# Designing a minibinder against a Paracoccaceae glyoxalase

The target is a glyoxalase from unclassified Paracoccaceae, possibly a single domain of it.

Target sequence: MRLDHIQLAIPQDSEDTCREFWVHCLQFKEIEKPENLKLRGGAWFHKEAVEIHLGVETPFFAAKKAHPGIAVKDIHALAGHLEQQGFSVIWDTALPDRDRFFTTDPVGNRIEFLGDT

Starting minibinder: GGEASGDEAFEEILRKNSEKNLRALLAEARRYAAMLKDASPEEKEEARETFREMLKYGKELSEISLDPVAAEELLREMRAVAEEALR

Folding the sequences together gives this model.
Amino acid sequence: MRLDHIQLAIPQDSEDTCREFWVHCLQFKEIEKPENLKLRGGAWFHKEAVEIHLGVETPFFAAKKAHPGIAVKDIHALAGHLEQQGFSVIWDTALPDRDRFFTTDPVGNRIEFLGDT
Amino acid sequence: GGEASGDEAFEEILRKNSEKNLRALLAEARRYAAMLKDASPEEKEEARETFREMLKYGKELSEISLDPVAAEELLREMRAVAEEALR
């Protein structure tokens, strides 16, 4: 088995705001949704082995614990870039052999990034 | 320095963004209330639990807010939105 994608909820009419994070900041490529799903709103993104689906949910409020963890090759460069773009970065040292930090996407979804080493 | 757990790190982000998140939550409450305008009594009963969850989350955000007066105002507005929608 392999992970195919992760879906995150977003508020109605927030797709462009989320693109600033996933596409412009993180350099994900937006992929075309199946035609029968386009009217539901949302957006699909892909980078390397990671596929993220954004789905509109009303009412929206972010989950407190559920979140994706994404492994990245140069975690310190990513953290610096996110800070430069105005996103919060909070480092955590609970993992003894691995750097990680938490952020949120523009709508408040919890996101964890981890170093490969 | 102290070590932040994943939950503590996320809570620190929420604290920094608490007013923004409360305003966004109020906007969501208003959007949801508008969807219930002509809802049946059954649909309104199902919505009651959803509003309880939204208000619980709003209260948690208000408790960590750096501007408690603004946060309490936003929370009062959310309660009023829920009460009107469920009448």
């Amino acid at each position: 088995m392999r992970l195919d994608h992760i879906q995150l909820a977003i508020p109605q009419d927030s797709e462009d705001t989320c693109r600033e994070f996933w596409v412009h900041c993180l350099q994900f490529k937006e992929i075309e949704k199946p035609e029968n799903l386009k009217l539901r709103g949302g957006a699909w993104f892909h980078k390397e082995a990671v596929e993220i689906h954004l789905g509109v949910e009303t009412p929206f409020f972010a989950a407190k614990k559920a979140h994706p963890g994404i492994a990245v090759k140069d975690i310190h460069a990513l953290a610096g870039h996110l800070e430069q773009q105005g996103f919060s970065v909070i480092w955590d040292t609970a993992l003894p052999d691995r750097d990680r930090f938490f952020t949120t996407d523009p709508v408040g979804n919890r996101i964890e990034f981890l170093g490969d080493t | 320095g102290g070590e932040a757990s994943g939950d503590e790190a996320f809570e620190e982000i929420l604290r920094k963004n608490s007013e923004k998140n409360l305003r966004a939550l109020l906007a969501e409450a208003r959007r949801y209330a508008a969807m219930l305008k002509d809802a049946s009594p059954e649909e309104k009963e199902e919505a009651r639990e959803t509003f309880r969850e939204m208000l619980k989350y709003g209260k948690e955000l208000s408790e960590i807010s750096l501007d408690p007066v603004a946060a309490e105002e936003l929370l009062r507005e959310m309660r009023a939105v829920a009460e009107e929608a469920l009448r």

All structures and binding effects here are predictions from modelled interfaces, not measurements.

## 1. I13M

Ile13, on the binder's first helix, packs against the target's Ser88, Ile90, Phe102, Thr103 and Thr104. How does methionine fare there?

The change is predicted to be deleterious, and the variant has no reliable pose. Compact, branched isoleucine may fit this patch better than a long, flexible side chain.

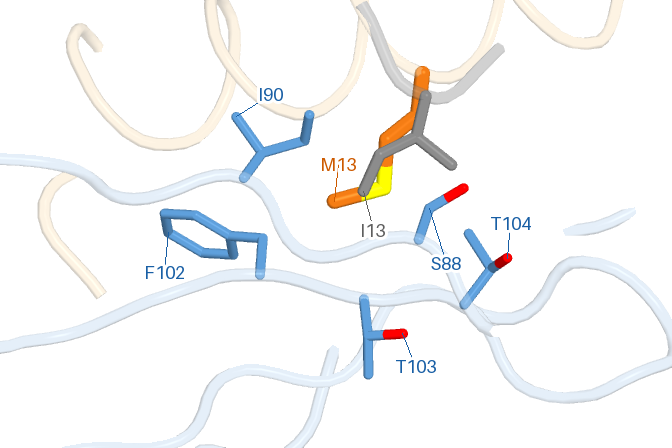
I13M beside the target's Ser88, Ile90 and Phe102, with the old side chain gray, the new one orange and target residues blue. These views use one predicted model apiece and draw its polar contacts as dashes; the discussion ignores those that don't recur across predictions.

## 2. Y32T

Farther along that helix, Tyr32 rests on the target's Pro59. What happens with threonine?

This variant is predicted to be deleterious and cannot be placed with confidence. Aromatic rings stack well on proline, and threonine probably offers too little surface.

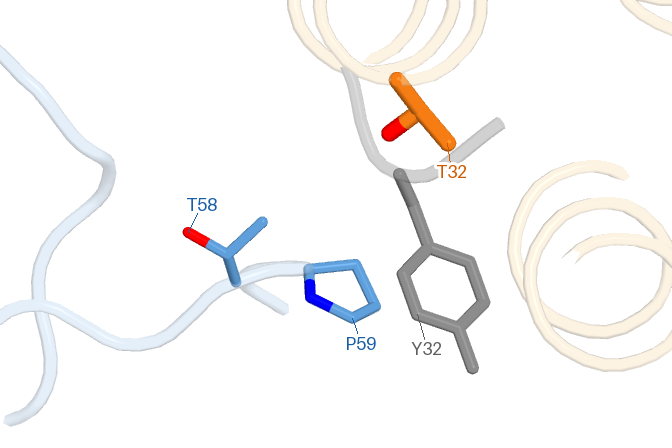
Y32T near the target's Thr58 and Pro59.

## 3. D7E/E60K

The binder's Asp7 forms salt bridges with the target's Lys65 and Arg110, while its Glu60, on the second helix, pairs with the target's Lys64. What comes of lengthening one acid and reversing the other's charge?

The pair is predicted to be strongly deleterious, with no dependable pose. Lysine facing lysine could repel, though either change may be responsible.

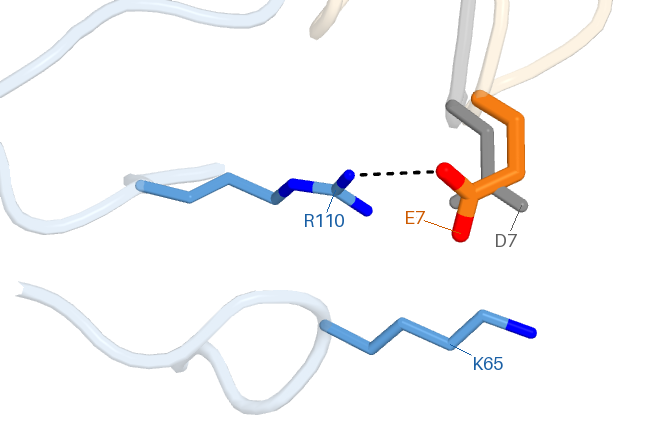
D7E with the target's Lys65 and Arg110.

## 4. F10H

The binder's Phe10, in the first helix, touches the target's Lys64, Thr104 and Arg110. How does a smaller, polar ring compare?

Histidine is predicted to be beneficial, and this variant becomes the baseline. His10 packs only on the target's Arg110, so contacts alone do not explain the gain. A polar ring may better suit these charged surroundings.

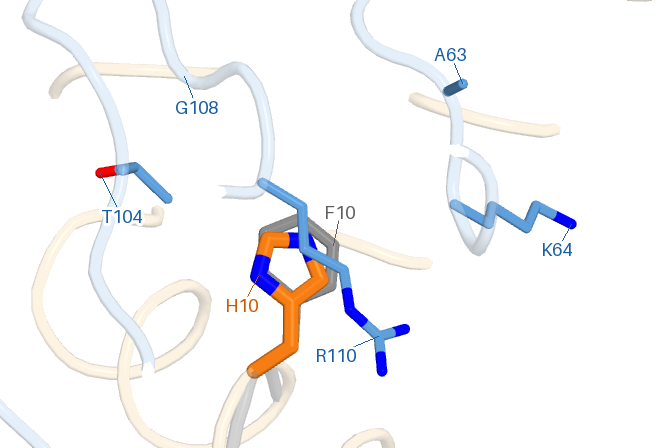
F10H among the target's Lys64, Thr104 and Arg110.

## 5. E3Y/E53R

Glu3, in the binder's opening loop, has no stable target contact, and Glu53, on its second helix, only grazes the target's Phe61. What do tyrosine and arginine bring?

Together they are predicted to be neutral, so the baseline stays. Tyr3 makes backbone hydrogen bonds with the target's Thr93, Arg53 packs on its Phe61, and the binder's Gly6 gains a backbone hydrogen bond to its Asp92. Extra contacts evidently need not improve a design.

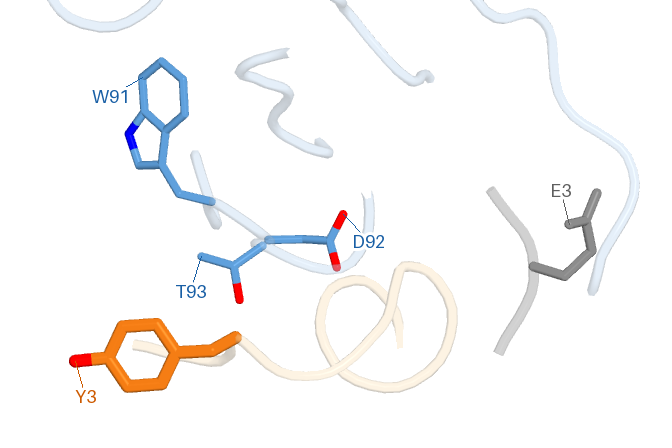
E3Y near the target's Trp91, Asp92 and Thr93, with the old binder overlaid on the new pose.

## 6. E3Y/N21F

Neither the binder's Glu3 nor its Asn21, midway along the first helix, touches the target consistently. What if both become aromatic?

The combination is predicted to be beneficial, and both changes enter the baseline. Tyr3 packs on the target's Ile90 and forms backbone hydrogen bonds with Trp91 and Thr93, while the binder's Gly6 again bonds to Asp92. Phe21 lies against the target's Gly108, whose lack of a side chain may leave room for a ring. Neither change is tested alone.

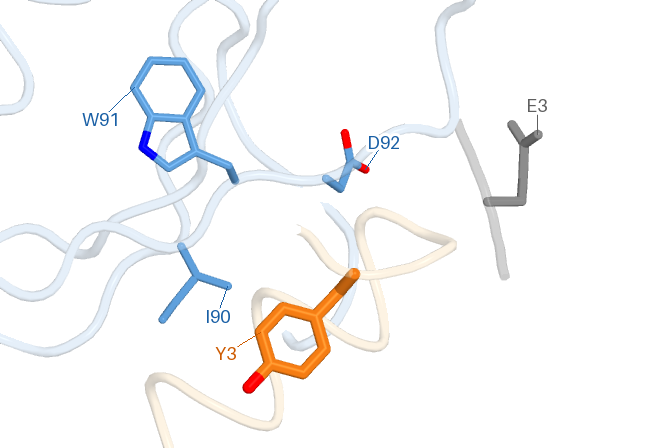
E3Y beside the target's Ile90, Trp91 and Asp92, with the old binder superimposed on the new pose.

## 7. F21S/E60Q

The binder's Phe21 covers the target's Gly108, and its Glu60 pairs with the target's Lys64. How do two uncharged polar replacements perform?

They are predicted to be strongly deleterious, leaving the pose uncertain. Serine lacks the ring and glutamine cannot form a salt bridge, so either loss could matter.

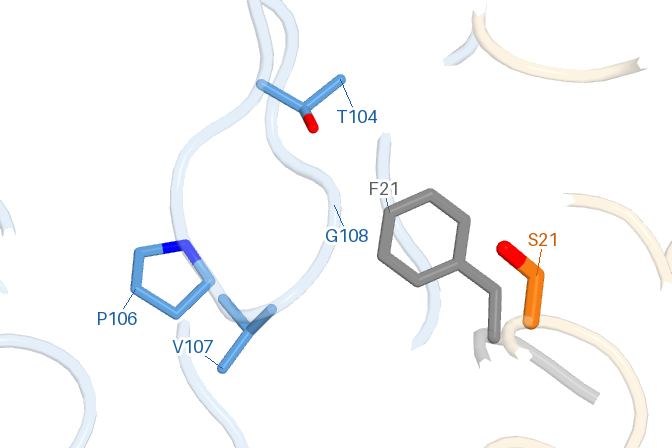
F21S near the target's Thr104, Pro106, Val107 and Gly108.

## 8. E53R/M54F

On the binder's second helix, Glu53 brushes the target's Phe61, and Met54 packs on its Pro59 and Phe61. What follows from placing arginine and phenylalanine side by side?

This variant is predicted to be beneficial and takes over as the baseline. Arg53 packs on the target's Phe61, Phe54 keeps both of methionine's partners, and the binder's Tyr57 picks up contact with the target's Lys64. A ring plausibly fits proline and phenylalanine well. The earlier neutral pair containing E53R hints that Phe54 matters more, without isolating it.

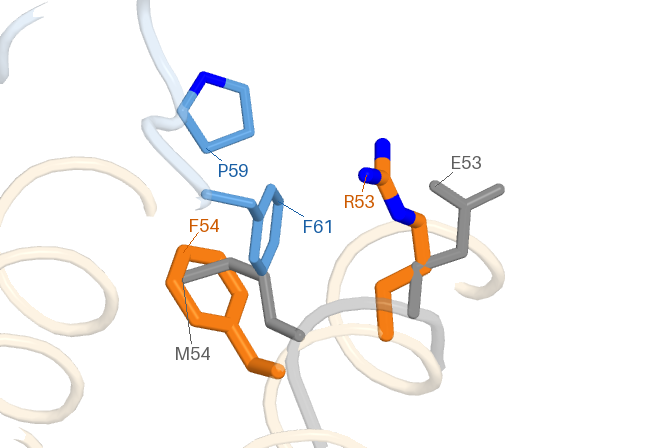
E53R/M54F against the target's Pro59 and Phe61.

## 9. K16R

Lys16, on the binder's first helix, only just reaches the target's Ile90. Does another positive side chain make a difference?

The change is predicted to be neutral and is not kept. Arg16 does pack on the target's Ile90, but that contact seems to add little.

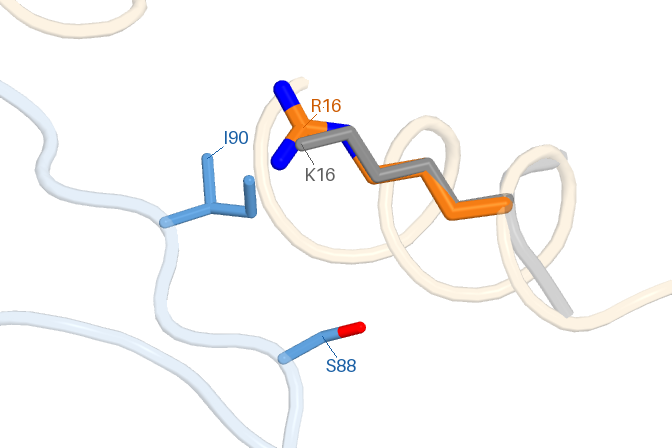
K16R near the target's Ser88 and Ile90.

## 10. K16R/E77R

The binder's Lys16 skims the target's Ile90, while Glu77, on its third helix, has no lasting target contact. What if both become arginine?

The effect is predicted to be neutral, leaving the baseline in place. Arg16 merely grazes the target's Ile90 and Arg77 finds no steady partner, suggesting that both positions are peripheral.

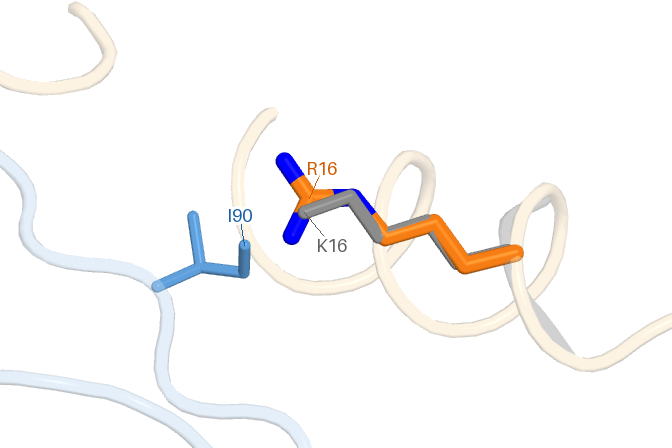
K16R beside the target's Ile90.

## 11. R53Y/F54M

The binder's Arg53 packs on the target's Phe61, and its Phe54 on both Pro59 and Phe61. What happens when the ring moves one position earlier and methionine returns?

The result is predicted to be strongly deleterious. Tyr53 and Met54 keep the same partners, so the contacts do not explain it. Losing the ring at binder position 54 would fit the earlier gain, but tyrosine may also be at fault.

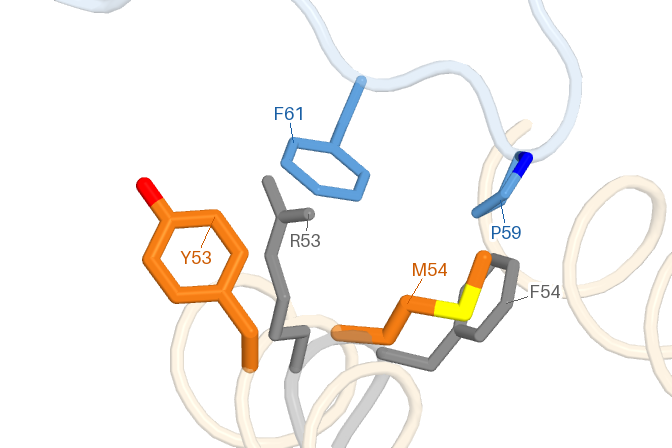
R53Y/F54M with the target's Pro59 and Phe61.

## 12. Y3L

In the current baseline, the binder's Tyr3 only lightly touches the target's Trp91 and Thr93. How does leucine compare?

Leucine is predicted to be neutral, and tyrosine stays. Leu3 packs on the target's Ile90 and makes backbone hydrogen bonds with Thr93. Such bonds need no particular side chain, which may explain the tolerance.

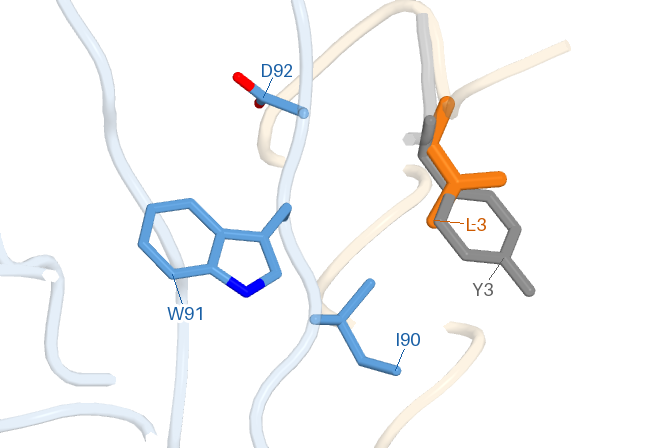
Y3L near the target's Ile90, Trp91 and Asp92.

## 13. R31A

Arg31, late in the binder's first helix, packs on the target's Gln12. What does trimming it to alanine do?

This single change is predicted to be strongly deleterious. Ala31 makes no stable contact, and the binder's Ile13, Asn17 and Leu25 lose the target's Phe102, Ser88 and Phe61, respectively. The binder's Phe21, Arg53 and Phe54 gain contacts, apparently without compensating. Arginine's reach may help seat the whole helix.

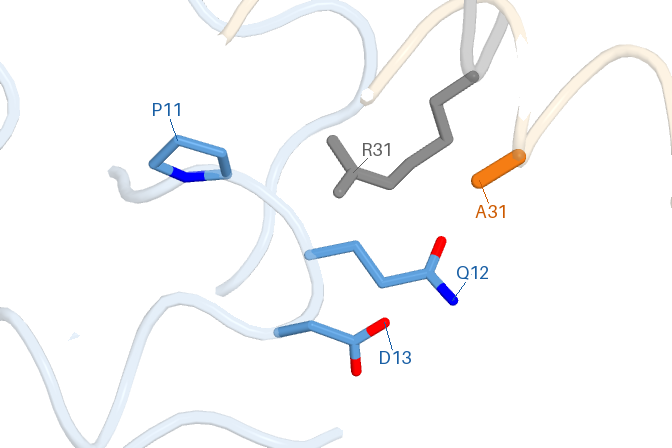
R31A beside the target's Pro11, Gln12 and Asp13.

## 14. I13W/E28K

The binder's Ile13 sits against the target's Ser88, Ile90, Phe102 and Thr103. Its Glu28 packs on the target's Pro59 and Phe60 and hydrogen-bonds to the latter's backbone. How do tryptophan and lysine fare?

The variant is predicted to be strongly deleterious, and no trustworthy pose emerges. Tryptophan may crowd a patch that also disfavored methionine, and lysine cannot accept a hydrogen bond as glutamate can. Their shares are unknown.

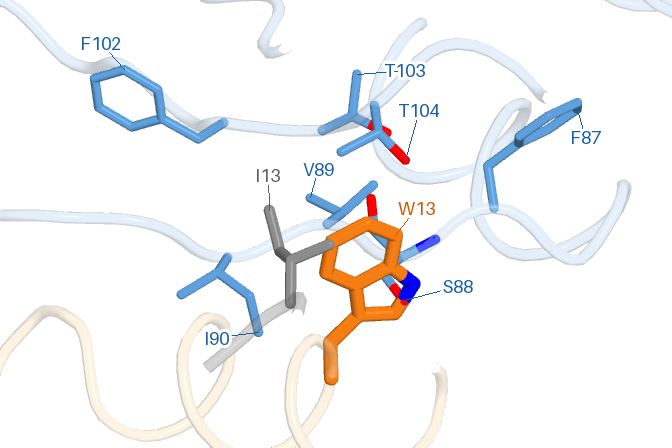
I13W among the target's Ser88, Ile90, Phe102 and Thr103, with the variant overlaid on the earlier design's pose.

## 15. E12Q/N17R

On the binder's first helix, Glu12 packs on the target's Ile90 and Asn17 hydrogen-bonds to its Ser88. What do glutamine and arginine do here?

Jointly they are predicted to be strongly deleterious. Gln12 retains its contact, but Arg17 loses the hydrogen bond and only brushes the target's Pro106. The binder's Ile13, Leu25 and Arg31 lose contacts, while His10, Phe21 and Arg53 gain some. Arginine may be too long here, although E12Q could contribute.

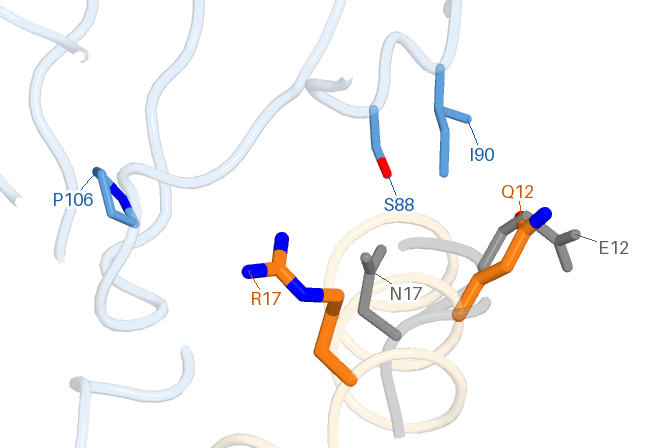
E12Q/N17R near the target's Ser88, Ile90 and Pro106.

## 16. D7E/N17R

The binder's Asp7 bridges the target's Lys65 and Arg110, and its Asn17 bonds to the target's Ser88. What if both side chains grow longer?

This pair is predicted to be strongly deleterious. Glu7 keeps the target's Lys65 but loses Arg110, while Arg17 trades Ser88 for glancing contacts around Pro106. The binder's Ala9, Glu12 and Ile13 also lose packing, despite gains elsewhere. Shorter side chains probably fit better, but neither change is isolated.

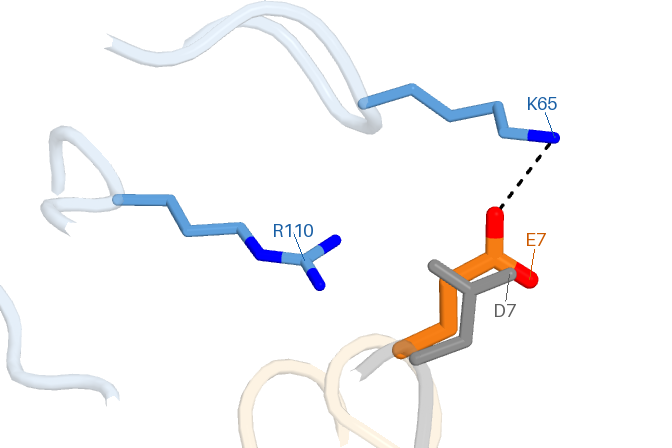
D7E with the target's Lys65 and Arg110.

## What the target wants from a binder

The best design carries E3Y/F10H/N21F/E53R/M54F. It is predicted to bind far better than the starting design, with a confidently modelled interface.

Final sequence: GGYASGDEAHEEILRKNSEKFLRALLAEARRYAAMLKDASPEEKEEARETFRRFLKYGKELSEISLDPVAAEELLREMRAVAEEALR

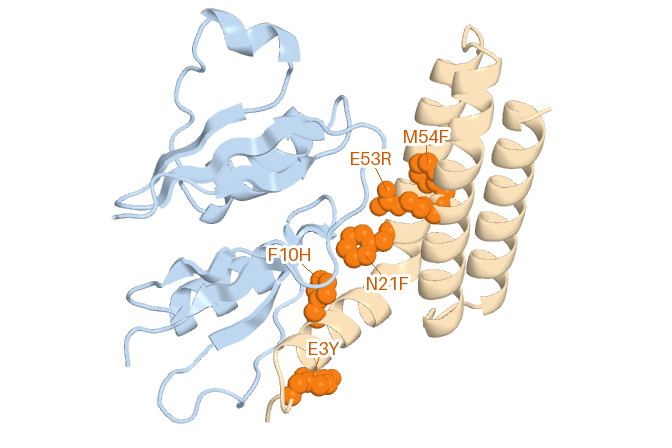
The final complex, with the target pale blue, the binder pale orange and side chains that differ from the start as orange spheres.

Along the binder's first helix, the predictions favor compact Ile13 against the target's Ile90 and Phe102, histidine at position 10 beside its Arg110, and long Arg31 reaching its Gln12. Around the target's Pro59 and Phe61, they favor rings: the binder's Tyr32 and probably Phe54, alongside Arg53.

Paired changes give less certain support to the binder's Phe21 over the target's Gly108, Asn17 at its Ser88, Glu28 at its Phe60 backbone, and the acids Asp7 and Glu60 facing its Lys64, Lys65 and Arg110. Binder positions 3, 16 and 77 appear tolerant.

The predictions argue against shrinking the binder's Arg31 or Tyr32 or replacing Ile13 with a longer side chain. More tentatively, they disfavor lengthening Asp7 or Asn17 and removing the negative charge at Glu28 or Glu60.